# Shaping a minibinder against a bacterial cohesin domain

An isoleucine juts from a strand of the target, a bacterial cohesin domain-containing protein, and offers a nonpolar foothold beside polar and charged neighbors. A 71-residue minibinder covers this site, mainly with its fourth strand.

Target sequence: MKTFRHLIILVPILLMFSCDNEIPEEDVFDNPLDEEEVPYETPALTFYPIEIETNAGGSFPVEVFVLGVENMSGSYVRFSFDKARLQVVSVNVGSFFTDAEQAPVFISEVDGTNGLIDINTSFLGSDSVSVSGTGSLAEIVFTALSAGNSTLSFDDASELVDKDDQTIEIKGFGEGLISAN

Starting binder: PSDDELVDAVVEYNRRYPRVWLPVRVNGRPYLIFAEKRTGDLVRVYFHAPGRTRRAMFHFTVPQVARLLRQ

Predicted starting complex, target first:
């Protein structure tokens, strides 16, 4: 008898909560940074994860993210890494440019001697694609060569452009923090 | 010529003749390059895909530009 009363009571409540099936459609970006407050204005460049703990000899990925950009069609990113503590294993295109084309032109250069990475990406193969929002421009896999702490820092020569090759002002630069034990 | 000499000459050439573009290959695909401006070790370049109206901006190091030009 008590179980039927609980069921009857729950039925009206469930009907009232049937409107909860109206899930907001704005849950469309599985961007790991949408849930974080950042200490800088957008559009911005940052690293994800922002802080990494690893072991000496360990390998780990870091993504270069653009945050809150509008109408971007091309990017140049330069950043520095601690050449004494980190070795680059690979540099791969991020998902920010890949959804609407065969493949973007993605050209990376690693200068292990000076601890610099240069990354260029553009929609050269399509007639005018621009992307707005937040997303990964590139993935870098590092190996931590020794224990210690290091930073990843963007160079101010980094430049974002719209579909008309006009510079989009970068208002913020995040740093990456690497702790190897 | 050195990478610096080659790149400086091409930047000056493109300054003087802004309608001339040079053929290069990127990842096996043909493009036209225009070397707009050098600042330090970086060259601001434009790529144009043949048969398209749109160009794209890139920043390459002096050695990168030299390799493209010497293909």

Every structure and outcome here is computed, and none is measured.

That isoleucine is target I107, touched by binder V26, F58 and F60. Around it, binder side chains form salt bridges with target R78, E109, E159 and D165. Each variant is built on and compared with the reference, the best design so far, which is initially the starting binder. Swaps always refer to binder residues.

## 1. F60Y

Binder F60, on the fourth strand, rests against target I107 and N120. Tyrosine adds only a hydroxyl to its ring. The result is a large predicted loss. The variant cannot be placed reliably on the target, so there are no new contacts to read. One possibility is that the site has no room for a longer ring with a polar tip.

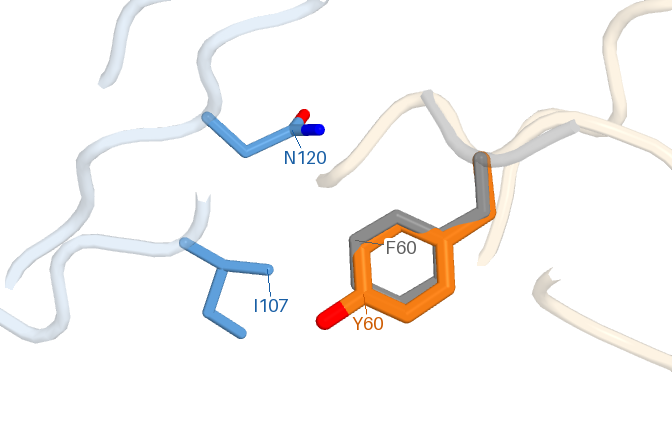
F60Y beside target I107 and N120, with the old side chain in gray, the new one in orange and target residues in blue. Only one of the repeated predictions is pictured each time, with dashes for its possible hydrogen bonds; only those that persist from model to model count as bonds in the text.

## 2. A56V

Binder A56, earlier on the same strand, touches target L124. With valine there, computed binding is about unchanged, and the reference stays. V56 still meets L124, while the binder shifts and its Y46 gains a hydrogen bond to target D165. The extra bulk seems to be accommodated without adding much.

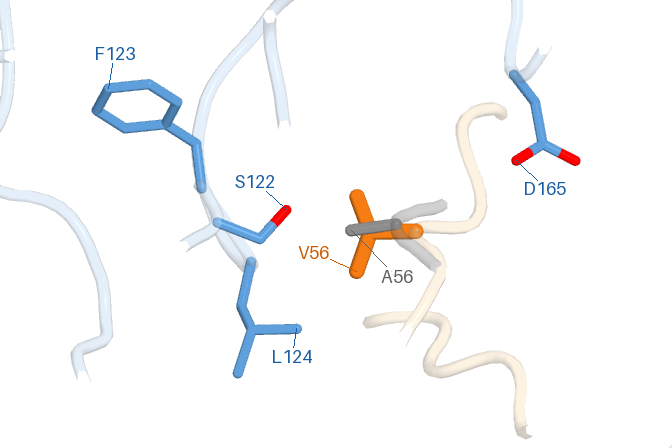
A56V with target S122, F123, L124 and D165.

## 3. Y31V+H59L

Binder Y31, on the second strand, lies against target L124. Binder H59 touches target Y76 and hydrogen-bonds to E159, while its backbone bonds to N120. The pair of swaps is predicted to impair binding.

V31 hardly reaches L124. L59 keeps the Y76 contact and the backbone bond, but can only lean against E159, which binder M57 no longer touches. Either the shortened reach or the missing hydrogen bond could be responsible.

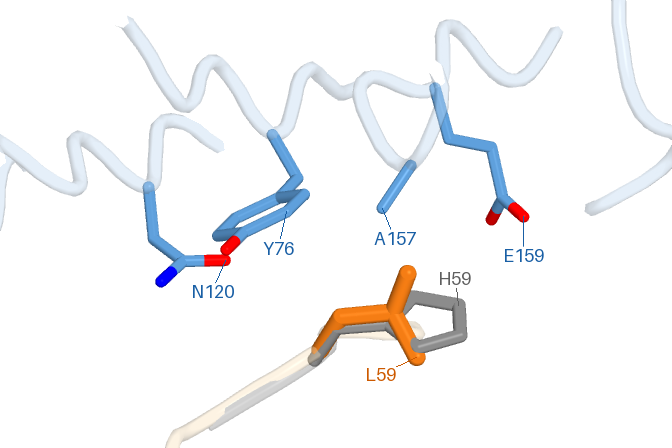
H59L near target Y76, N120, A157 and E159, with the old binder laid onto the new pose.

## 4. Q64W

Binder Q64, on the second helix, sits against target E109. Tryptophan in its place gives neither a predicted gain nor a loss, and is not kept. W64 still touches E109, and in a shifted pose binder T61 hydrogen-bonds to that glutamate. However, binder R67 loses its salt bridge to E109, and binder F47 leaves target L124. These changes may cancel.

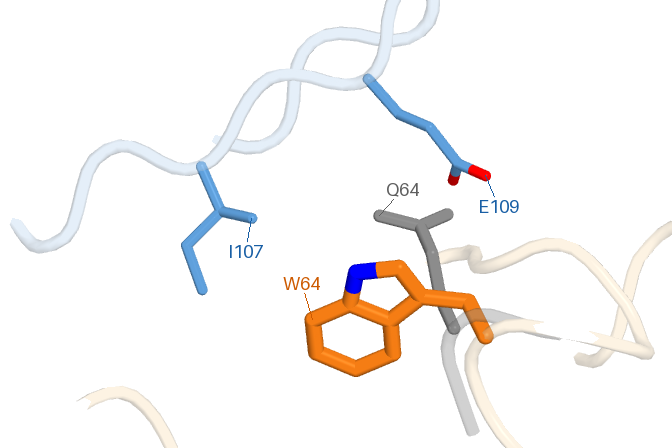
Q64W beside target I107 and E109.

## 5. R52Q

Binder R52 reaches from a loop to hydrogen-bond with the backbone of target G125. Glutamine here is favored by the calculation, and this variant becomes the reference. Q52 bonds to both the backbone and the side chain of target S126. An amide can donate and accept hydrogen bonds, which may suit this serine better than the longer, charged arginine does.

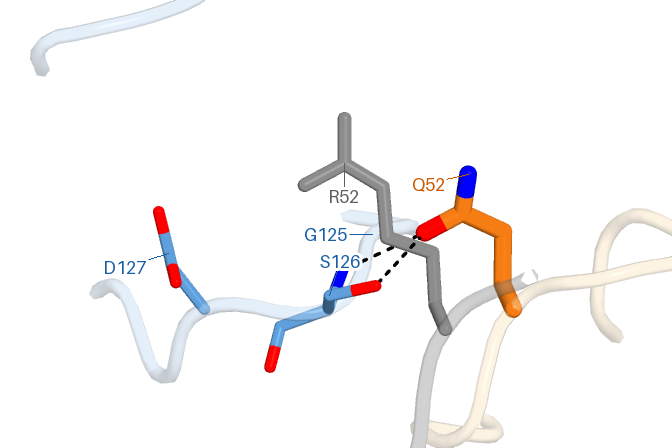
R52Q with target G125, S126 and D127.

## 6. R54S

In the same binder loop, R54 touches target G125 and hydrogen-bonds to S73 and the backbone of K163. When serine replaces it, computed binding goes down. S54 finds a hydrogen bond to target D127 but gives up the earlier contacts. It is probably too small to cover this part of the surface.

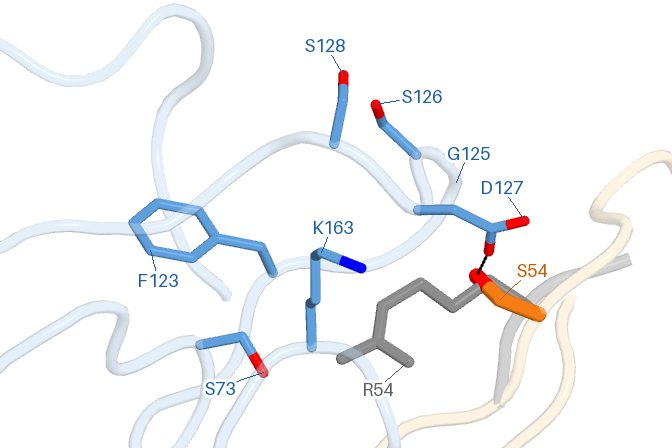
R54S among target residues including S73, G125, D127 and K163.

## 7. L42Y

Binder L42, on the third strand, nestles against target Y76 and R78. The calculation strongly disfavors tyrosine here. Y42 leaves both partners for target A157, and a new hydrogen bond from binder R54 to the backbone of target F123 does not compensate. The long, rigid ring probably cannot occupy the space that leucine fills.

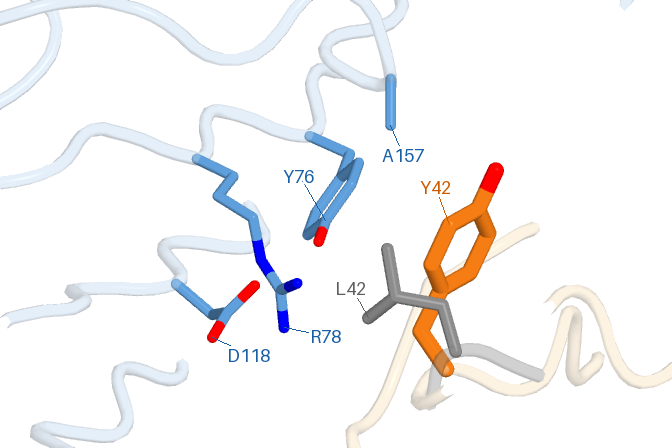
L42Y with target Y76, R78, D118 and A157.

## 8. F58L

From the middle of the fourth strand, binder F58 spans target V105, I107, N120 and S122. Swapping it for leucine brings a predicted loss. The binder shifts, and L58 retains only N120. Leucine is also nonpolar, so the likely cause is shape: it lacks the breadth and reach to cover the target's valine and isoleucine.

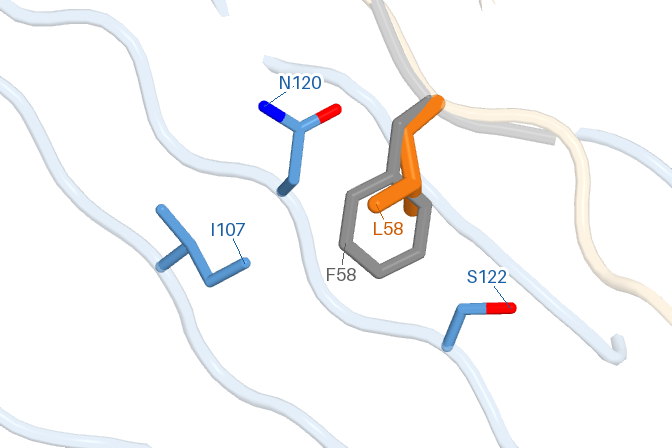
F58L near target I107, N120 and S122, with the old binder superimposed on the new pose.

## 9. D41Q

Binder D41, in a loop, forms a salt bridge with target R78. With neutral glutamine, computed binding goes down sharply. Q41 makes no lasting contact with the target. The negative charge appears to be what matters, since a side chain that is merely polar fails to hold the arginine.

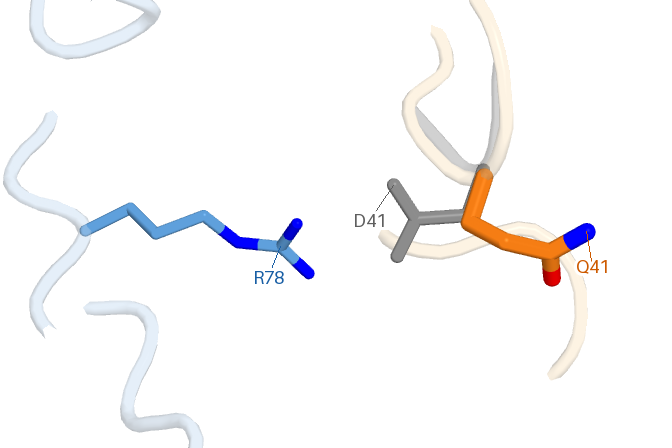
D41Q and target R78.

## 10. R67L

Binder R67, on the second helix, forms a salt bridge with target E109. Leucine leaves predicted binding about where it was, so arginine stays. L67 has no stable target partner, while binder Q52 adds a hydrogen bond to the backbone of target G125. Salt bridges seem to differ in worth, and this one may barely repay the cost of drawing its charges out of water.

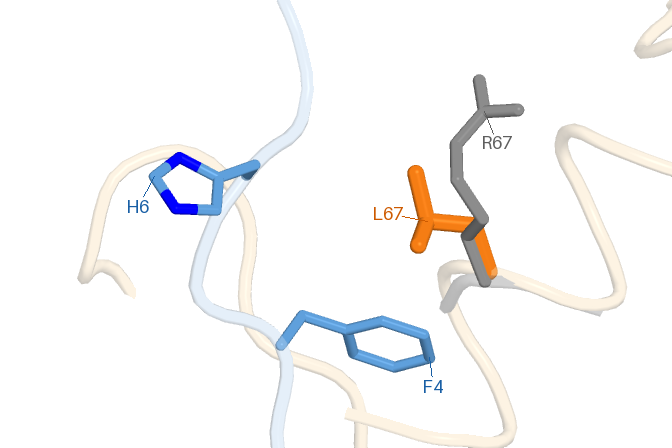
R67L with target F4 and H6, the old binder overlaid on the new pose.

## 11. Q64I

Binder Q64 still rests against target E109, and this swap puts isoleucine there. It is predicted to impair binding. I64 touches the same glutamate, so the contacts do not explain the result. A branched hydrocarbon unable to donate a hydrogen bond may simply be a poor neighbor for a carboxylate.

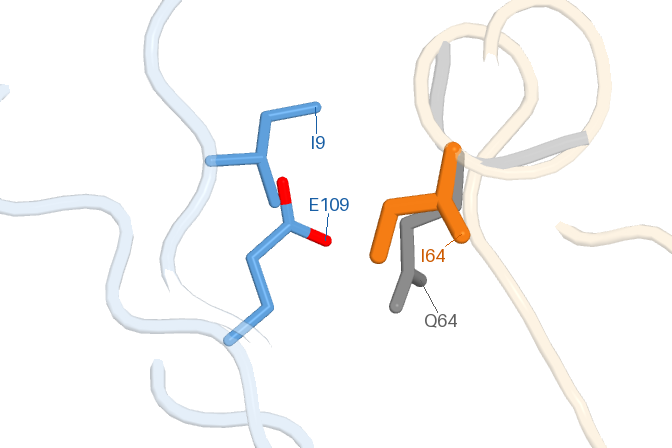
Q64I near target I9 and E109, with the old binder laid onto the new pose.

## 12. F60W

Binder F60, against target I107 and N120, becomes tryptophan. A large predicted loss follows. W60 keeps both partners, but binder M57, along the same strand, loses touch with target V161. Together with F60Y, this suggests that enlarging the side chain disturbs how the strand sits.

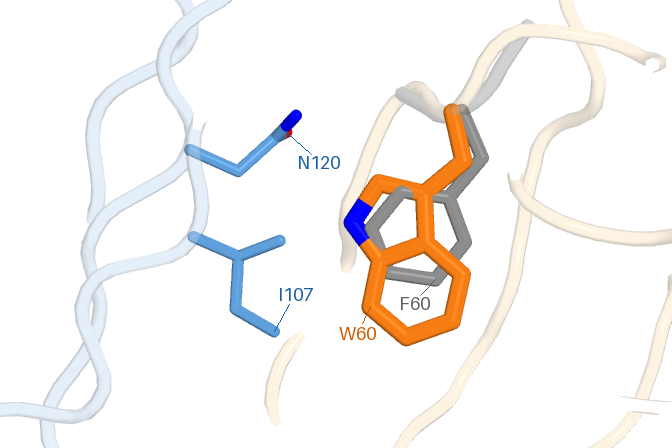
F60W beside target I107 and N120.

## 13. Q64Y

Binder Q64, the neighbor of target E109, now becomes tyrosine. Computed binding goes up, and Q64Y joins R52Q in the reference.

Y64 keeps the E109 contact, and binder T61 gains a backbone hydrogen bond with that residue as the salt bridge from binder R67 disappears. Binder R54 also picks up target L124, and binder F58 picks up target T121. A flat ring with a polar tip may help seat the end of the fourth strand. Aromatic character alone seems insufficient, since the bulkier tryptophan makes no predicted difference in variant 4.

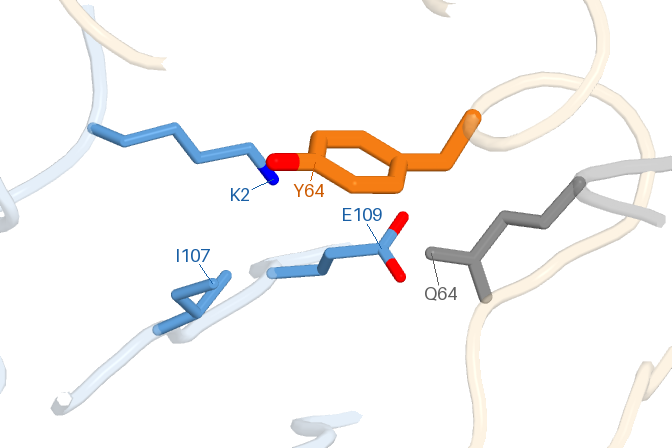
Q64Y with target K2, I107 and E109.

## 14. F47L+R54H

In the reference, binder F47 on the third strand touches target I107. Binder R54 lies along target L124, G125, S126 and K163, hydrogen-bonding to S73 and the K163 backbone. Together the swaps are predicted to improve binding, and both are carried forward.

L47 only grazes L124, and H54 rests on G125. Elsewhere, binder V26 meets target I107, binder Q52 meets target G125, and binder M57 gains a backbone hydrogen bond to target S122, although binder F58 leaves target T121. Less bulk may let neighboring residues settle closer, but this variant alone cannot say which swap matters.

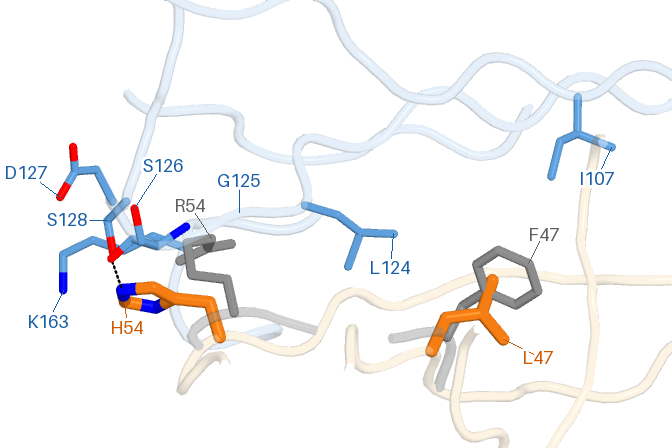
F47L+R54H among target residues including I107, L124, G125, S126 and K163.

## 15. H54R

Binder H54, which touches target G125, reverts to arginine while L47 remains. The calculation shows no real preference, so histidine stays. R54 lies along target G125, S126 and D127 and regains its bond to the K163 backbone, showing that more contacts need not raise predicted binding. Since the two residues perform alike here, F47L probably accounts for the predicted gain in variant 14.

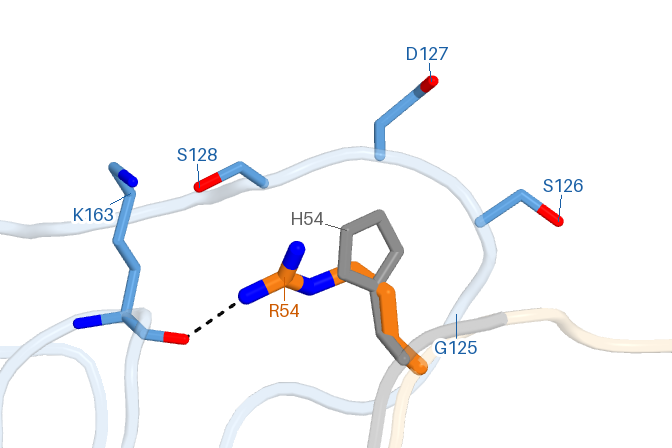
H54R with target G125, S126, D127, S128 and K163.

## 16. F58Y+Y64R

Binder F58 covers target V105, I107, N120, S122 and L124, while binder Y64 touches target I107 and E109. This pair is strongly disfavored by the calculation.

Y58 keeps those partners apart from L124. R64 forms a salt bridge with E109 but leaves I107, and binder T61 loses its packing and backbone bond with E109. Burying a hydroxyl at position 58 could be costly, as could removing the ring at position 64, and the two effects cannot be separated here.

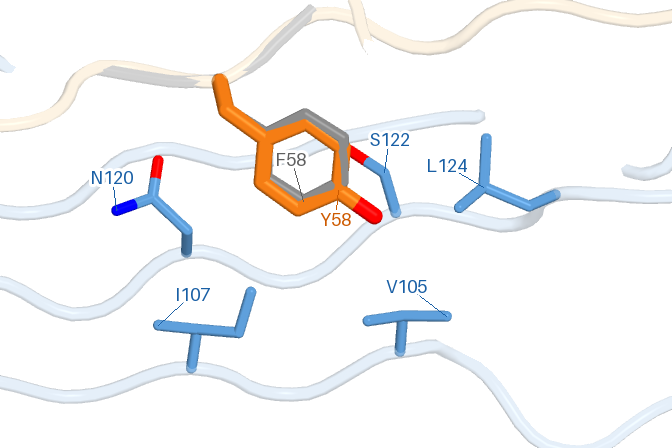
F58Y with target V105, I107, N120, S122 and L124.

## 17. R19D

Binder R19 sits in a loop with no persistent target contact, and aspartate reverses its charge. Computed binding holds about level, and the reference is unchanged. D19 also stays clear of the target, which probably explains why the charge matters so little.

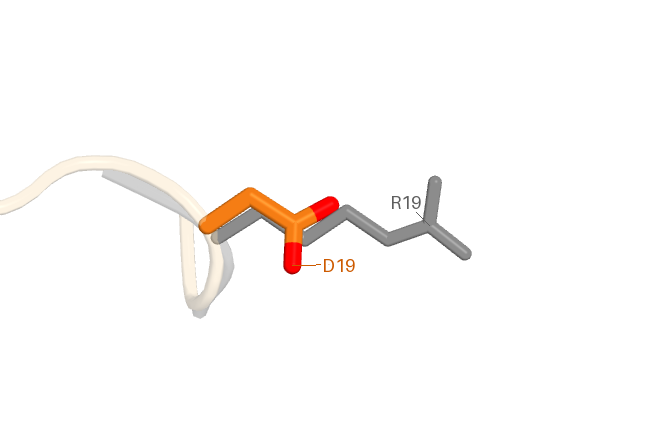
R19D, with no target residue near enough to be drawn.

## 18. F60L

Binder F60, still against target I107 and N120, becomes leucine. The swap yields a predicted gain and is kept.

L60 touches only I107, but contacts appear elsewhere. Binder N27 hydrogen-bonds to the backbone of target F106, binder Y31 reaches target V105, and binder M57 meets target D165. A compact nonpolar residue may let the whole sheet sit closer, which would also fit the large predicted losses with tyrosine and tryptophan.

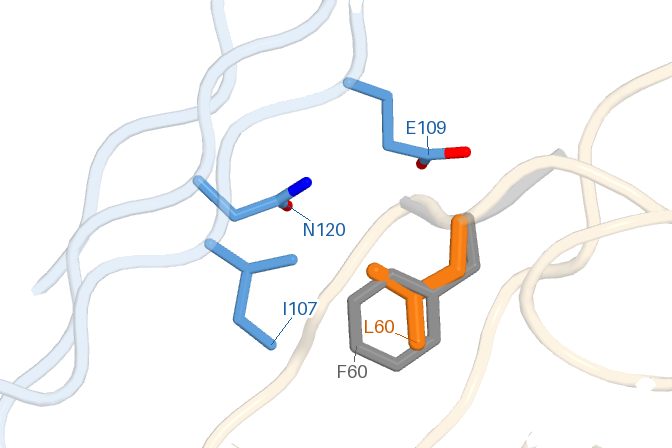
F60L with target I107, E109 and N120.

## The resulting design

Variant 18 ranks best overall. It carries F47L+R52Q+R54H+F60L+Q64Y and shows a large predicted gain over the starting binder, with a confidently modelled interface.

Final binder: PSDDELVDAVVEYNRRYPRVWLPVRVNGRPYLIFAEKRTGDLVRVYLHAPGQTHRAMFHLTVPYVARLLRQ

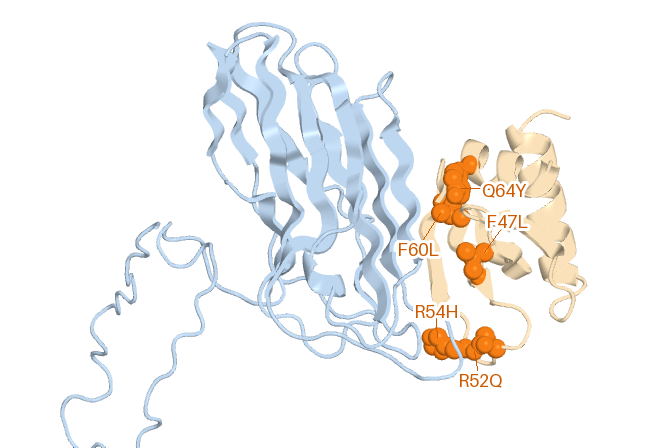
The whole final complex, with the target in pale blue, the binder in pale orange and side chains that differ from the start as orange spheres.

## What this target wants from a binder

The predictions favor a fourth strand held by backbone hydrogen bonds from binder M57, H59 and T61 to target S122, N120 and E109, with carefully sized nonpolar side chains around target I107. That means phenylalanine at binder position 58, leucine at 60 and probably leucine at 47.

At target R78, the calculation favors a negative charge at binder position 41 with leucine beside it at 42. At the target's G125 and S126 loop, it favors glutamine at binder position 52 and either arginine or histidine at 54. Beside target E109, tyrosine is the preferred residue among those tried at binder position 64. Binder Y31 and H59 look worth keeping, though they are tested only together.

The predictions argue against larger rings at binder positions 42 and 60, removing the charge at 41, and shrinking 54 to serine or 58 to leucine. They also disfavor isoleucine at 64 and the combination F58Y+Y64R. The swaps tried at binder positions 19, 56 and 67 make little computed difference.